Q: What is the target here, and what is being designed against it?

A: The target is a YciI family protein from the bacterium Acaricomes phytoseiuli, possibly one domain of it. The binder is a minibinder of 94 residues. Every structure and every verdict on binding discussed here is computed, and nothing has been measured at the bench.

Q: These are the two sequences to start from.
Target: MSFYAVEYSYSPSTAEPRANQRPEHLAWLQEHEKAGNLLASGRYATDSGALLIWKAQDESALRGLLDQDPYAHSQLIHALRIEEWLPTLGPFDSSGSA
Starting binder: SIEAEIAALKAIMEPLDKEQAVINKAFAVIDVELMKVEAQQRANRKGPPEVREALKAQEKDLEAQLKPLIDQTSPIRKKRRAPQARVKALEALR

This is the structural model for those sequences.
């Protein structure tokens, strides 16, 4: 299992459909938080994007999960950036960190 | 036919989508108020402790109102999962 930083970039042109589908997006995020796949999520205060911290077997598995985001299904994400993330501090898997 | 099966599956999903739309509308009203509180929190990061505590209490109250709407969305998503996956598979065959 590896950690990934996922950054969504949002266009202002999709602000309304994102607001309209936000409960579905949040329910999907909550499902993965409960499953232990999503460790943190937050939108930027400017509504320009979001940062998500994921735990997945590899990037291919992660992309499979991200494809199921209601926002992705409705093509509401302007750009997606995925980086493998090596946590140094914070409440992350201390048994695997070193 | 493939098109007839897709149409039947979409008809099964239609009442789920209508139920979700009601939830989305209720959520949007509360979420607008939460965004206003969050903006006030940002404006008051160095403000009096009683103002910050009052804003935190308002945030918690609005979040508690949003939580049931998110919880109501989960079973709708679960019911929709299989027919949606079948539609996707059928669309790949044509």
């Amino acid at each position: 299992m590896s950690f990934y930083a996922v950054e969504y970039s949002y266009s202002p042109s999709t602000a309304e459909p994102r607001a309209n589908q936000r409960p579905e997006h949040l329910a999907w995020l909550q499902e993965h938080e409960k499953a232990g796949n999503l460790l943190a999520s937050g939108r930027y205060a400017t509504d320009s994007g979001a940062l998500l911290i994921w735990k997945a077997q590899d990037e291919s598995a992660l992309r499979g999960l991200l494809d199921q985001d209601p926002y992705a299904h409705s093509q509401l994400i302007h750009a997606l950036r995925i980086e493998e993330w090596l946590p140094t501090l914070g409440p992350f898997d201390s048994s695997g960190s070193a | 036919s493939i098109e007839a099966e897709i149409a039947a599956l979409k008809a099964i999903m239609e009442p789920l989508d209508k139920e979700q739309a009601v939830i989305n509308k209720a959520f949007a009203v509360i979420d607008v108020e939460l965004m206003k509180v969050e903006a006030q929190q940002r404006a008051n990061r160095k403000g009096p402790p009683e103002v910050r505590e009052a804003l935190k209490a308002q945030e918690k109250d609005l979040e508690a109102q949003l939580k049931p709407l998110i919880d109501q969305t989960s079973p709708i998503r679960k019911k929709r999962r299989a027919p949606q996956a079948r539609v996707k598979a059928l669309e790949a065959l044509r």
Where does the binder sit?

A: Two binder helices are modelled against a largely helical patch of the target, from N20 to E31, with R43, A45 and H73 at its edges. In helix 1, binder F27 lies against target R22, P23 and L26, N24 hydrogen-bonds to E24 and the backbone of N20, and D31 and E38 form salt bridges with R22 and R43. In helix 2, I70 and T73 cover L26, A27 and E24, while R77 rests on W28 and pairs with E31. That design is the first baseline. Changes join the baseline only if the result is predicted to be better; otherwise they are dropped.

Q: Trial 1. Suppose R42M and S74N were introduced into the binder. R42, in helix 1, rests on target A45; S74, in helix 2, lightly contacts A27, Q30 and E31. What would happen to binding?

A: It would probably weaken, by a large margin. M42 finds no lasting partner, and N74 keeps only slight contact with A27 and Q30. Elsewhere, M35 loses R43 and N24 loses its packing on N20, though R77 gains A27. These losses look modest for so large a predicted drop, so the contacts don't fully explain it.

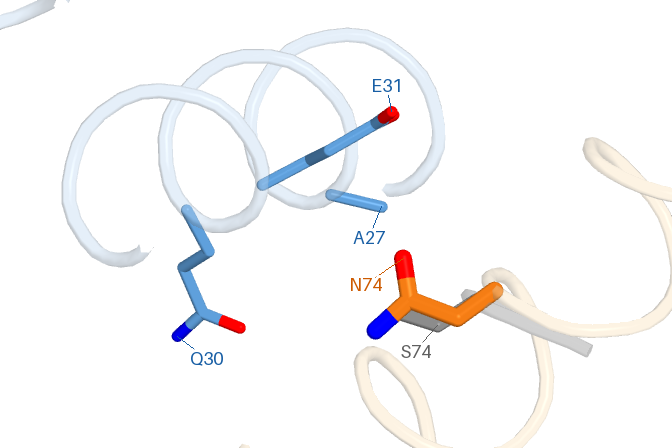
Close-up of S74N, with the old side chain gray, the new one orange, and target residues A27, Q30 and E31 blue. Throughout, dashed lines are the polar contacts of just the one model drawn; a bond that most other predictions lack is treated as absent in the text.

Q: Trial 2 pairs N24A with Q84N. N24 has its hydrogen bonds to E24 and the N20 backbone and also touches P23; Q84, in helix 2, hydrogen-bonds to H73. Is binding preserved in this variant?

A: Yes, essentially preserved, according to the prediction. A24 only brushes N20 and P23, and N84 has no lasting contact. New packing of T73 on P23 and R77 on E24 may compensate for the lost hydrogen bonds. Equal is not better, so the baseline stays as it was.

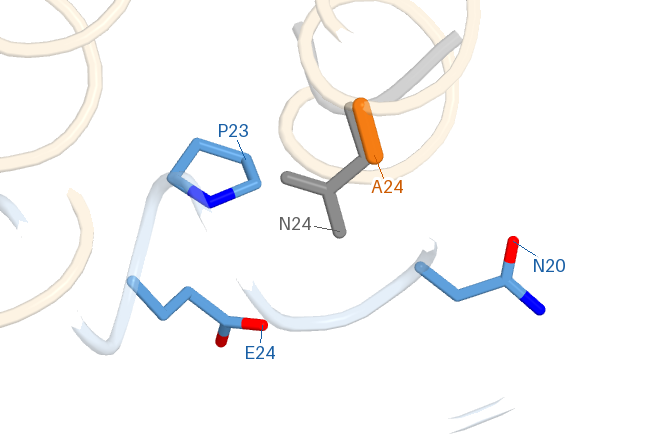
Close-up of N24A beside target residues N20, P23 and E24.

Q: Trial 3 is I70W with D71Q, neighbours in helix 2. I70 covers L26 and A27, and D71 lightly meets Q30. Is this likely to be harmful to binding?

A: Yes, likely harmful, and severely so. W70 actually touches more, reaching P23, L26 and Q30, but gives up A27. Q71 still only skims Q30. I23 and T73 both gain P23. The contact list doesn't account for the drop; one possible reason is that tryptophan is too bulky for a spot that isoleucine fills.

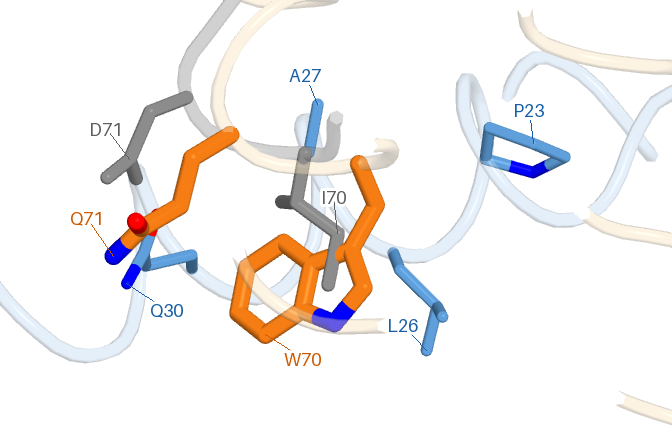
Close-up of I70W and D71Q near target residues P23, L26, A27 and Q30.

Q: Trial 4 combines M35E, R42G and D71H. M35, in helix 1, lies on R43, R42 on A45, and D71 lightly on Q30. How would these change the interaction with the target?

A: They would weaken it, by the model's estimate. None of the three new residues holds a lasting contact. A glutamate might seem a natural partner for positively charged R43, yet E35 doesn't engage it. The likely cost is the lost packing along this edge, with glycine offering no side chain to replace R42's, but the three changes can't be separated.

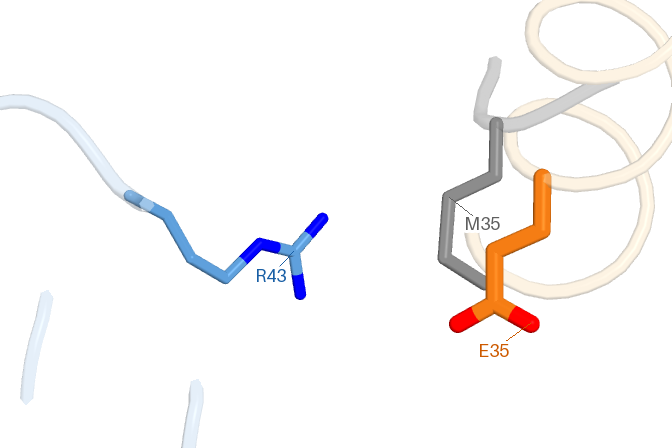
Close-up of M35E beside target residue R43.

Q: Trial 5 brings Q20K, S74N and R77K. Q20, in helix 1, sits against E24; S74 grazes A27, Q30 and E31; R77 covers W28 and pairs with E31. Rank the variant against the baseline: which binds the target more strongly?

A: The baseline is predicted to bind much more strongly. The model finds no reliable pose for the variant, so its new contacts can't be read. K77 keeps the positive charge that suits E31, which suggests that charge alone is not enough to hold this set together.

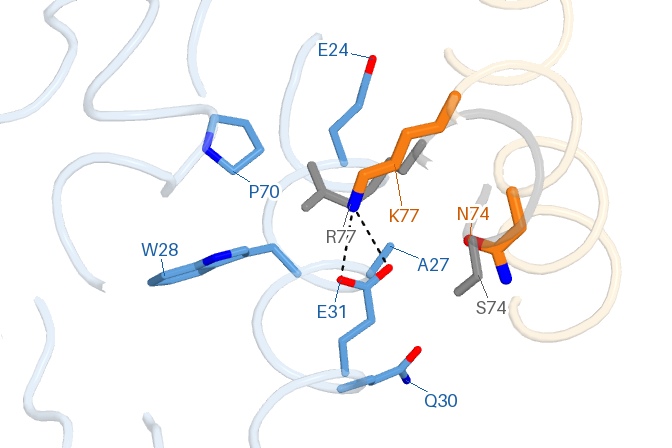
Close-up of R77K and S74N around target residues E24, A27, W28, Q30, E31 and P70.

Q: Trial 6 is A28M, P75V and K88R. A28 is in helix 1, the other two in helix 2, and none has a lasting target contact. How does this variant compare with the baseline in affinity for the target?

A: It is predicted to outperform the baseline. M28 now lies against A19, R88 lightly meets H73, and T73 gains P23, while V75 still touches nothing. The likeliest contributor is M28, whose larger nonpolar side chain covers surface that alanine could not, though no trial isolates it. All three changes are carried forward.

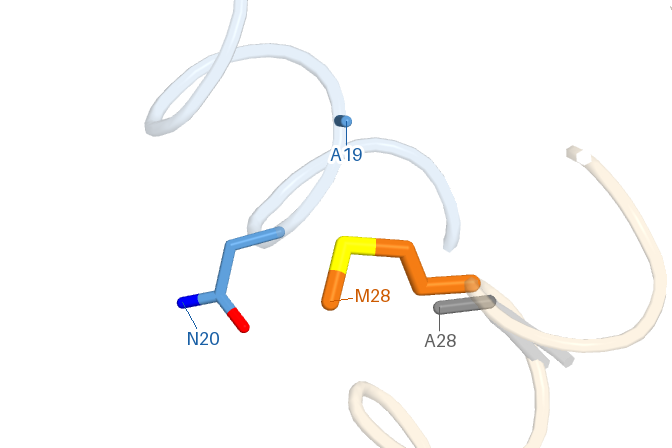
Close-up of A28M near target residues A19 and N20.

Q: Trial 7. Suppose F27H, M35L and R88Q were introduced into this new baseline. F27 rests on R22, P23 and L26, M35 on R43, and R88 lightly on H73. What would happen to binding?

A: It would probably weaken greatly. The prediction no longer settles on a trustworthy pose, so there are no contacts to compare. Histidine is smaller and more polar than phenylalanine, which may suit P23 and L26 poorly, but the other two changes could share the blame.

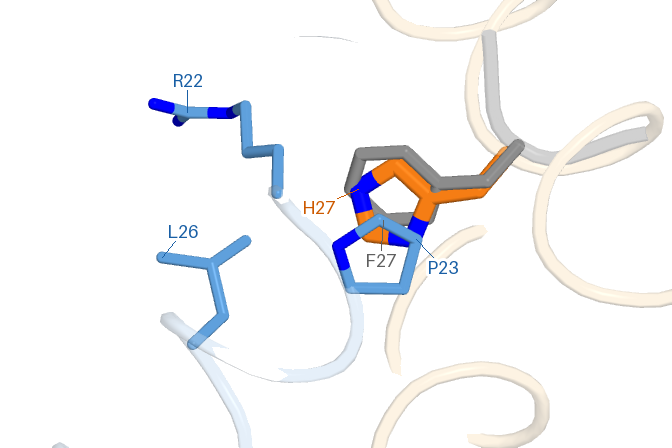
Close-up of F27H with target residues R22, P23 and L26.

Q: Trial 8 makes N24H, D31T and R77Q. N24 has its hydrogen bonds to E24 and the N20 backbone, D31 now bridges both R22 and R43, and R77 holds W28 and E31. Is binding preserved?

A: No, it is sharply reduced in the prediction. The binder shifts to a different pose, none of the three new residues keeps a lasting contact, and R42 leaves A45. Two charged side chains become neutral, so the salt bridges to R22, R43 and E31 are gone, a plausible reason for the shift.

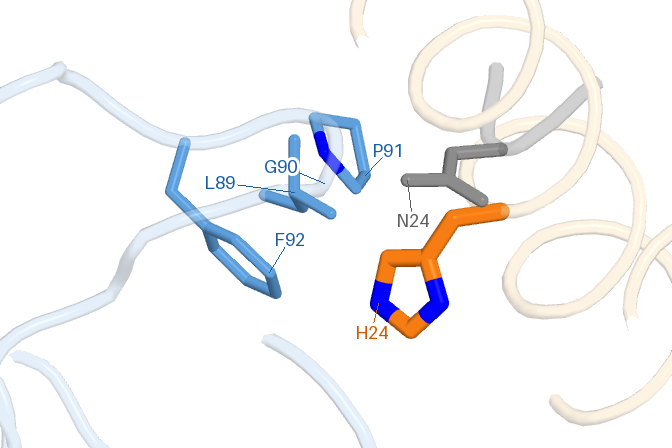
Close-up of N24H, with the old binder laid onto the new pose and target residues L89, G90, P91 and F92 drawn.

Q: Trial 9 is F27L, D31Y and R77L. The originals cover R22, P23 and L26 (F27), bridge R22 and R43 (D31), and hold W28 and E31 (R77). Is this likely to be harmful?

A: Yes, likely very harmful. No dependable pose emerges. Leucine at 27 stays nonpolar, but neither Y31 nor L77 carries the charge needed for the old salt bridges, which probably matters here.

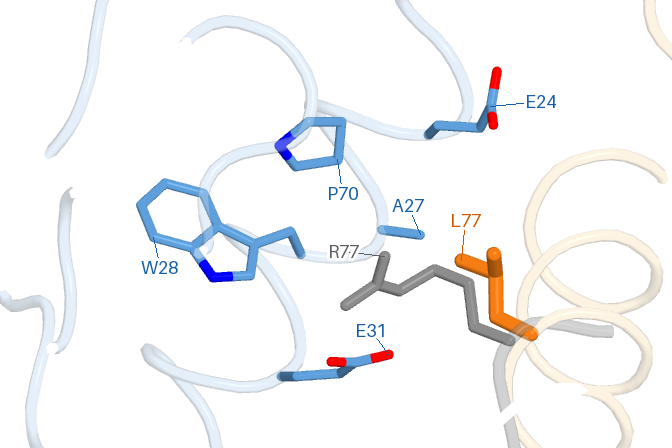
Close-up of R77L, with the variant laid onto the earlier design's pose and target residues E24, A27, W28, E31 and P70 drawn.

Q: Trial 10 is M28L, E38G and T73N. M28 lies on A19, E38 pairs with R43, and T73 touches P23, E24 and A27. How would this change the interaction?

A: It would weaken it a great deal, the model suggests. L28 keeps A19 and adds N20, but G38 has no side chain to pair with R43, and N73 loses P23. N24 also loses both hydrogen bonds. New contacts from Q20 to E24 and from I70 and D71 to Q30 don't make up for this. The lost charge pair is one likely factor among several.

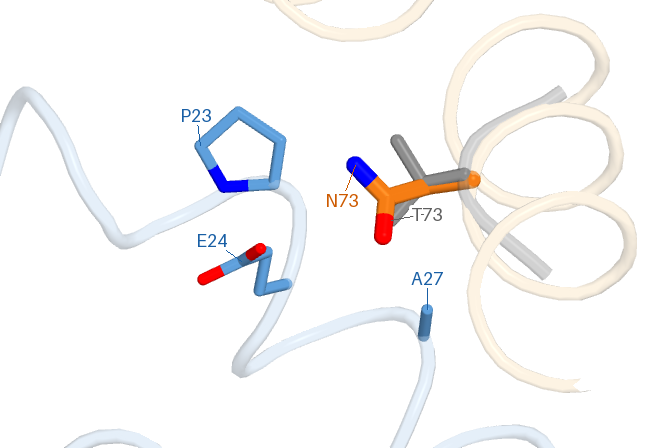
Close-up of T73N beside target residues P23, E24 and A27.

Q: Trial 11 is M28R, I70S and T73Q. M28 rests on A19, I70 on L26 and A27, and T73 on P23, E24 and A27. Which is ranked as the stronger binder, variant or baseline?

A: The baseline, by a wide margin in the prediction. The variant yields no credible pose. Two nonpolar side chains become polar or charged where the target offers A19, L26 and A27, a likely mismatch.

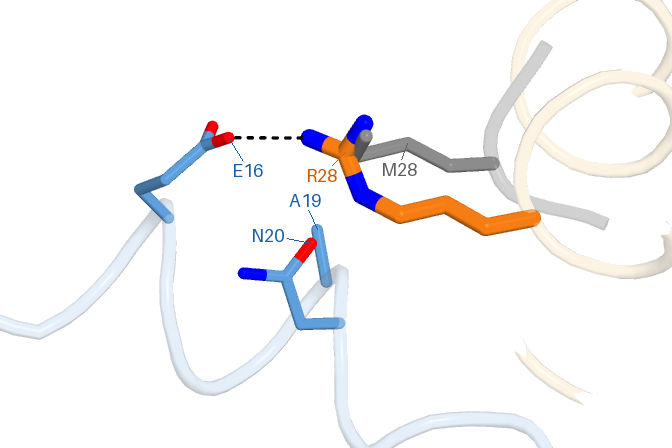
Close-up of M28R near target residues E16, A19 and N20.

Q: Trial 12 is M35Y, S74W and R77N. M35 lies on R43, S74 skims A27 and E31, and R77 holds W28 and E31. How does the variant compare with the baseline in affinity?

A: It is expected to fall far short. Y35 holds nothing, W74 gets only glancing contact with A27, E31 and K34 despite its size, and N77 merely brushes E24, A27 and W28. E38 also loses R43. Asparagine is short and uncharged, so it cannot replace R77's salt bridge, a probable part of the loss.

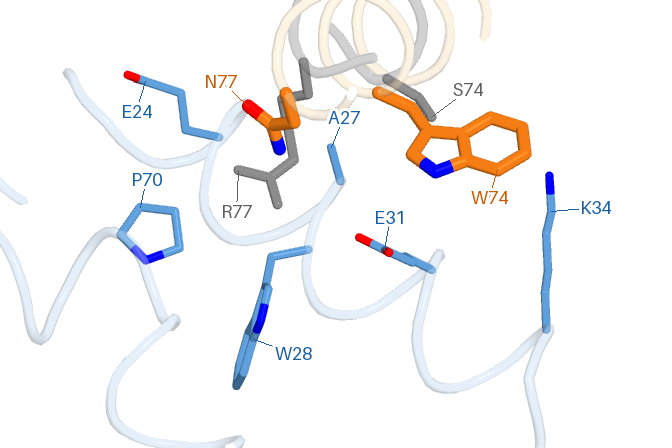
Close-up of R77N and S74W around target residues E24, A27, W28, E31, K34 and P70.

Q: Trial 13. Suppose Q20H, M35F and S74N were introduced. Q20 sits on E24, M35 on R43, and S74 lightly on A27 and E31. What would happen to binding?

A: It would probably weaken severely. The model commits to no pose, so the contacts can't say which change matters most.

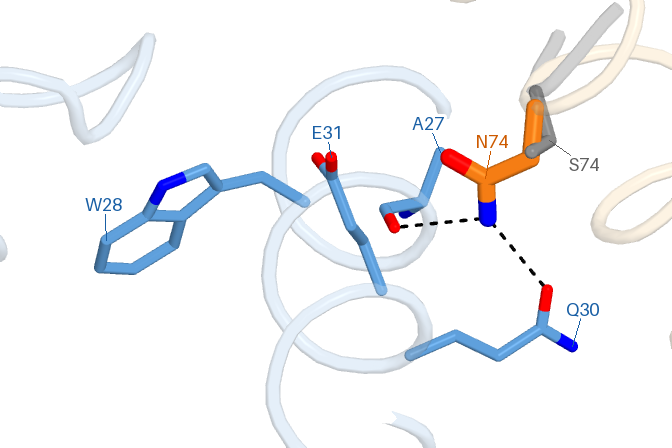
Close-up of S74N near target residues A27, W28, Q30 and E31.

Q: Trial 14 has F27I and D31Y. F27 covers R22, P23 and L26, and D31 bridges R22 and R43. Is binding preserved?

A: No, the prediction has it greatly reduced, again without a reliable pose. Isoleucine is nonpolar but lacks the aromatic ring, and tyrosine lacks the negative charge that suits two arginines. Either could be responsible.

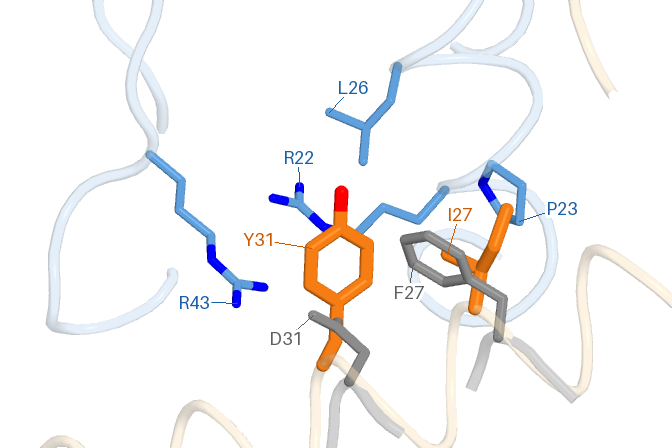
Close-up of F27I and D31Y, with the variant laid onto the earlier design's pose and target residues R22, P23, L26 and R43 drawn.

Q: Trial 15 joins F27N to R77L. F27 touches R22, P23 and L26; R77 holds W28 and E31. Is this likely to be harmful?

A: Yes, likely harmful. N27 keeps only P23. L77 lies on A27 and W28 but cannot form a salt bridge with E31. I70 gains P23, while E38 loses R43 and R42 loses A45. Less nonpolar cover at 27 and a lost charge pair at 77 are the likely reasons, with their shares unknown.

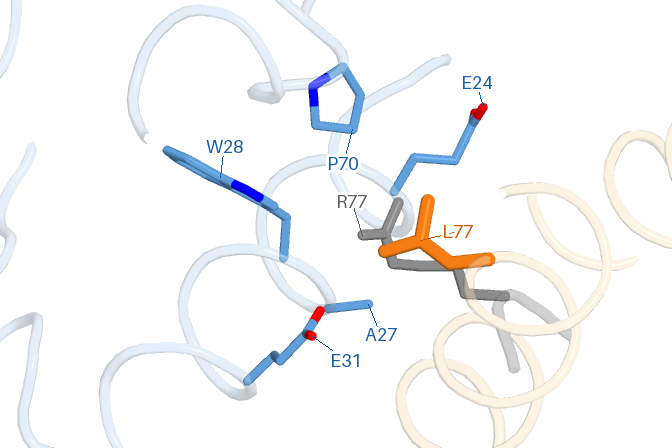
Close-up of R77L beside target residues E24, A27, W28, E31 and P70.

Q: Trial 16 is N24L and R77H. N24 has its hydrogen bonds to E24 and the N20 backbone plus packing on N20 and P23, and R77 holds W28 and E31. How would this change the interaction?

A: It would weaken it, on the model's reading. L24 still covers N20 and P23 but makes no hydrogen bonds, and H77 only grazes E31. D71 gains a hydrogen bond to Q30, while binder K67 now sits near target K34, two like charges. Since N24A lost the same hydrogen bonds at no predicted cost, the weakened grip at 77 is the likelier cause.

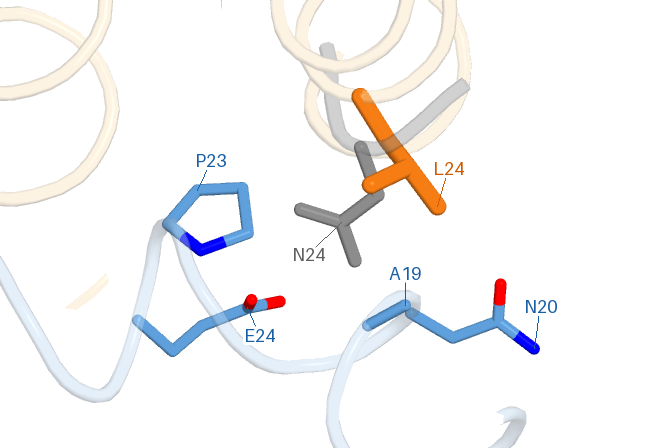
Close-up of N24L near target residues A19, N20, P23 and E24.

Q: Trial 17 is F27P, D71S and R88L. F27 covers R22, P23 and L26, while D71 and R88 lightly meet Q30 and H73. Which ranks as the stronger binder?

A: The baseline, by a large predicted margin. P27 keeps only P23, and S71 and L88 hold nothing. D31 packs against R22 and T73 hydrogen-bonds to the P23 backbone, but N24 loses P23, T73 loses A27 and R81 loses its salt bridge with E31. Proline tends to disrupt helices, which may explain losses this widespread.

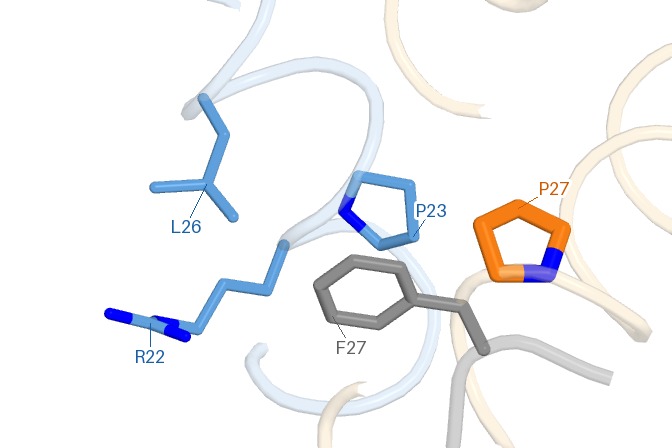
Close-up of F27P with target residues R22, P23 and L26.

Q: Trial 18 is P49K and K67Q, both in helix 2 and neither in lasting contact with the target. How does the variant compare with the baseline?

A: It is predicted to outperform it. Q67 hydrogen-bonds to Q30, I70 also reaches Q30, S74 hydrogen-bonds to E31, and R88 to H73. K49 touches nothing, so its part is unclear. A neutral, polar side chain at 67 probably suits polar Q30 better than lysine does. Both changes are carried forward.

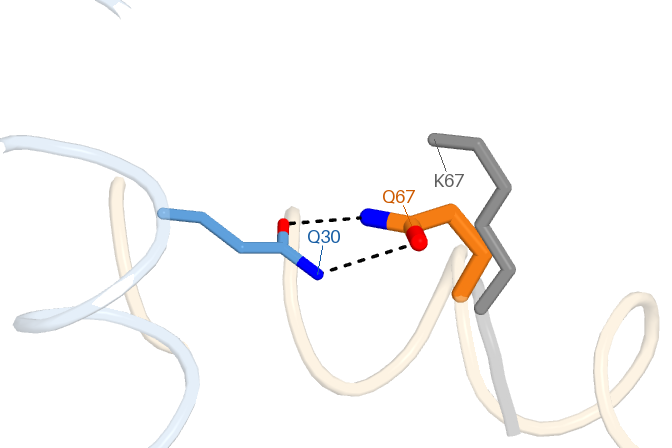
Close-up of K67Q beside target residue Q30.

Q: Trial 19. Suppose F27S, Q67I and D71E were introduced into this baseline. F27 covers R22, P23 and L26, Q67 hydrogen-bonds to Q30, and D71 skims Q30. What would happen to binding?

A: It would probably weaken. S27 keeps only P23, and I67 and E71 hold nothing. I70 swaps Q30 for P23, and the hydrogen bonds from S74 to E31 and R88 to H73 disappear. Serine is too small to replace phenylalanine's cover, and isoleucine cannot hydrogen-bond through its side chain; both probably contribute.

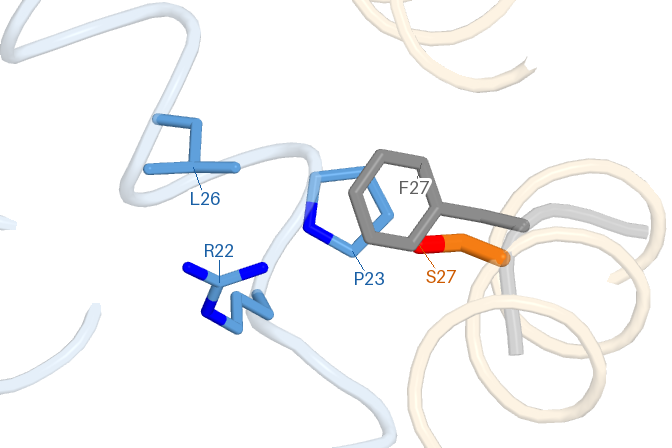
Close-up of F27S with target residues R22, P23 and L26.

Q: Which design stands as the best overall?

A: The one from trial 18, carrying A28M, P49K, K67Q, P75V and K88R. It is predicted to bind better than the starting design, with a confidently modelled interface.
Final binder: SIEAEIAALKAIMEPLDKEQAVINKAFMVIDVELMKVEAQQRANRKGPKEVREALKAQEKDLEAQLQPLIDQTSVIRKKRRAPQARVRALEALR

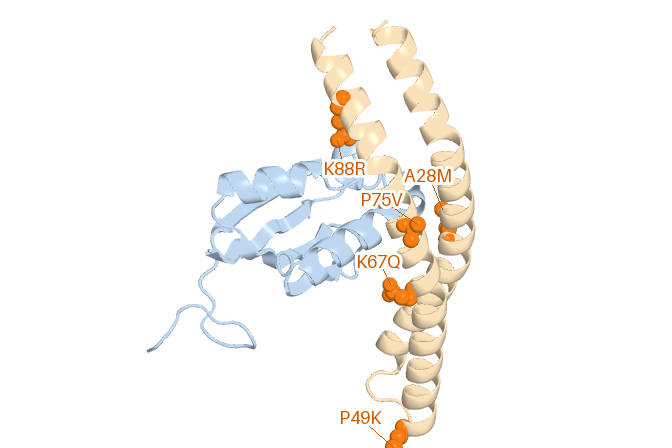
The whole final complex, with the target pale blue, the binder pale orange, and the side chains that differ from the start shown as orange spheres.

Q: What does this target want from a binder?

A: The predictions favor a nonpolar centre ringed by matched charges and hydrogen bonds. At 27 they favor phenylalanine over R22, P23 and L26: histidine, leucine, isoleucine, asparagine, proline and serine all appear in weaker variants, though always alongside other changes. At 70, isoleucine suits L26 and A27, while sets with tryptophan or serine fare much worse. At 28, methionine over A19 is favored.

For charge, they favor arginine at 77, over W28 and paired with E31; every set that replaces it, even with lysine, ranks lower. An aspartate at 31 suits R22. R81 also pairs with E31, though it was never changed.

Around these, threonine at 73 and serine at 74 look worth keeping, glutamine at 67 suits Q30, and arginine at 88 can reach H73. Position 24 is more forgiving, since alanine there costs nothing in the prediction.

The R43 edge is less certain. Sets that change M35 or E38 all rank lower, yet the final interface shows no lasting contact with R43. The predictions advise against removing charges that face E31 or R22, shrinking F27, or putting bulk at 70 or 74. Because most changes were tried together, these are leanings rather than proof about any single residue.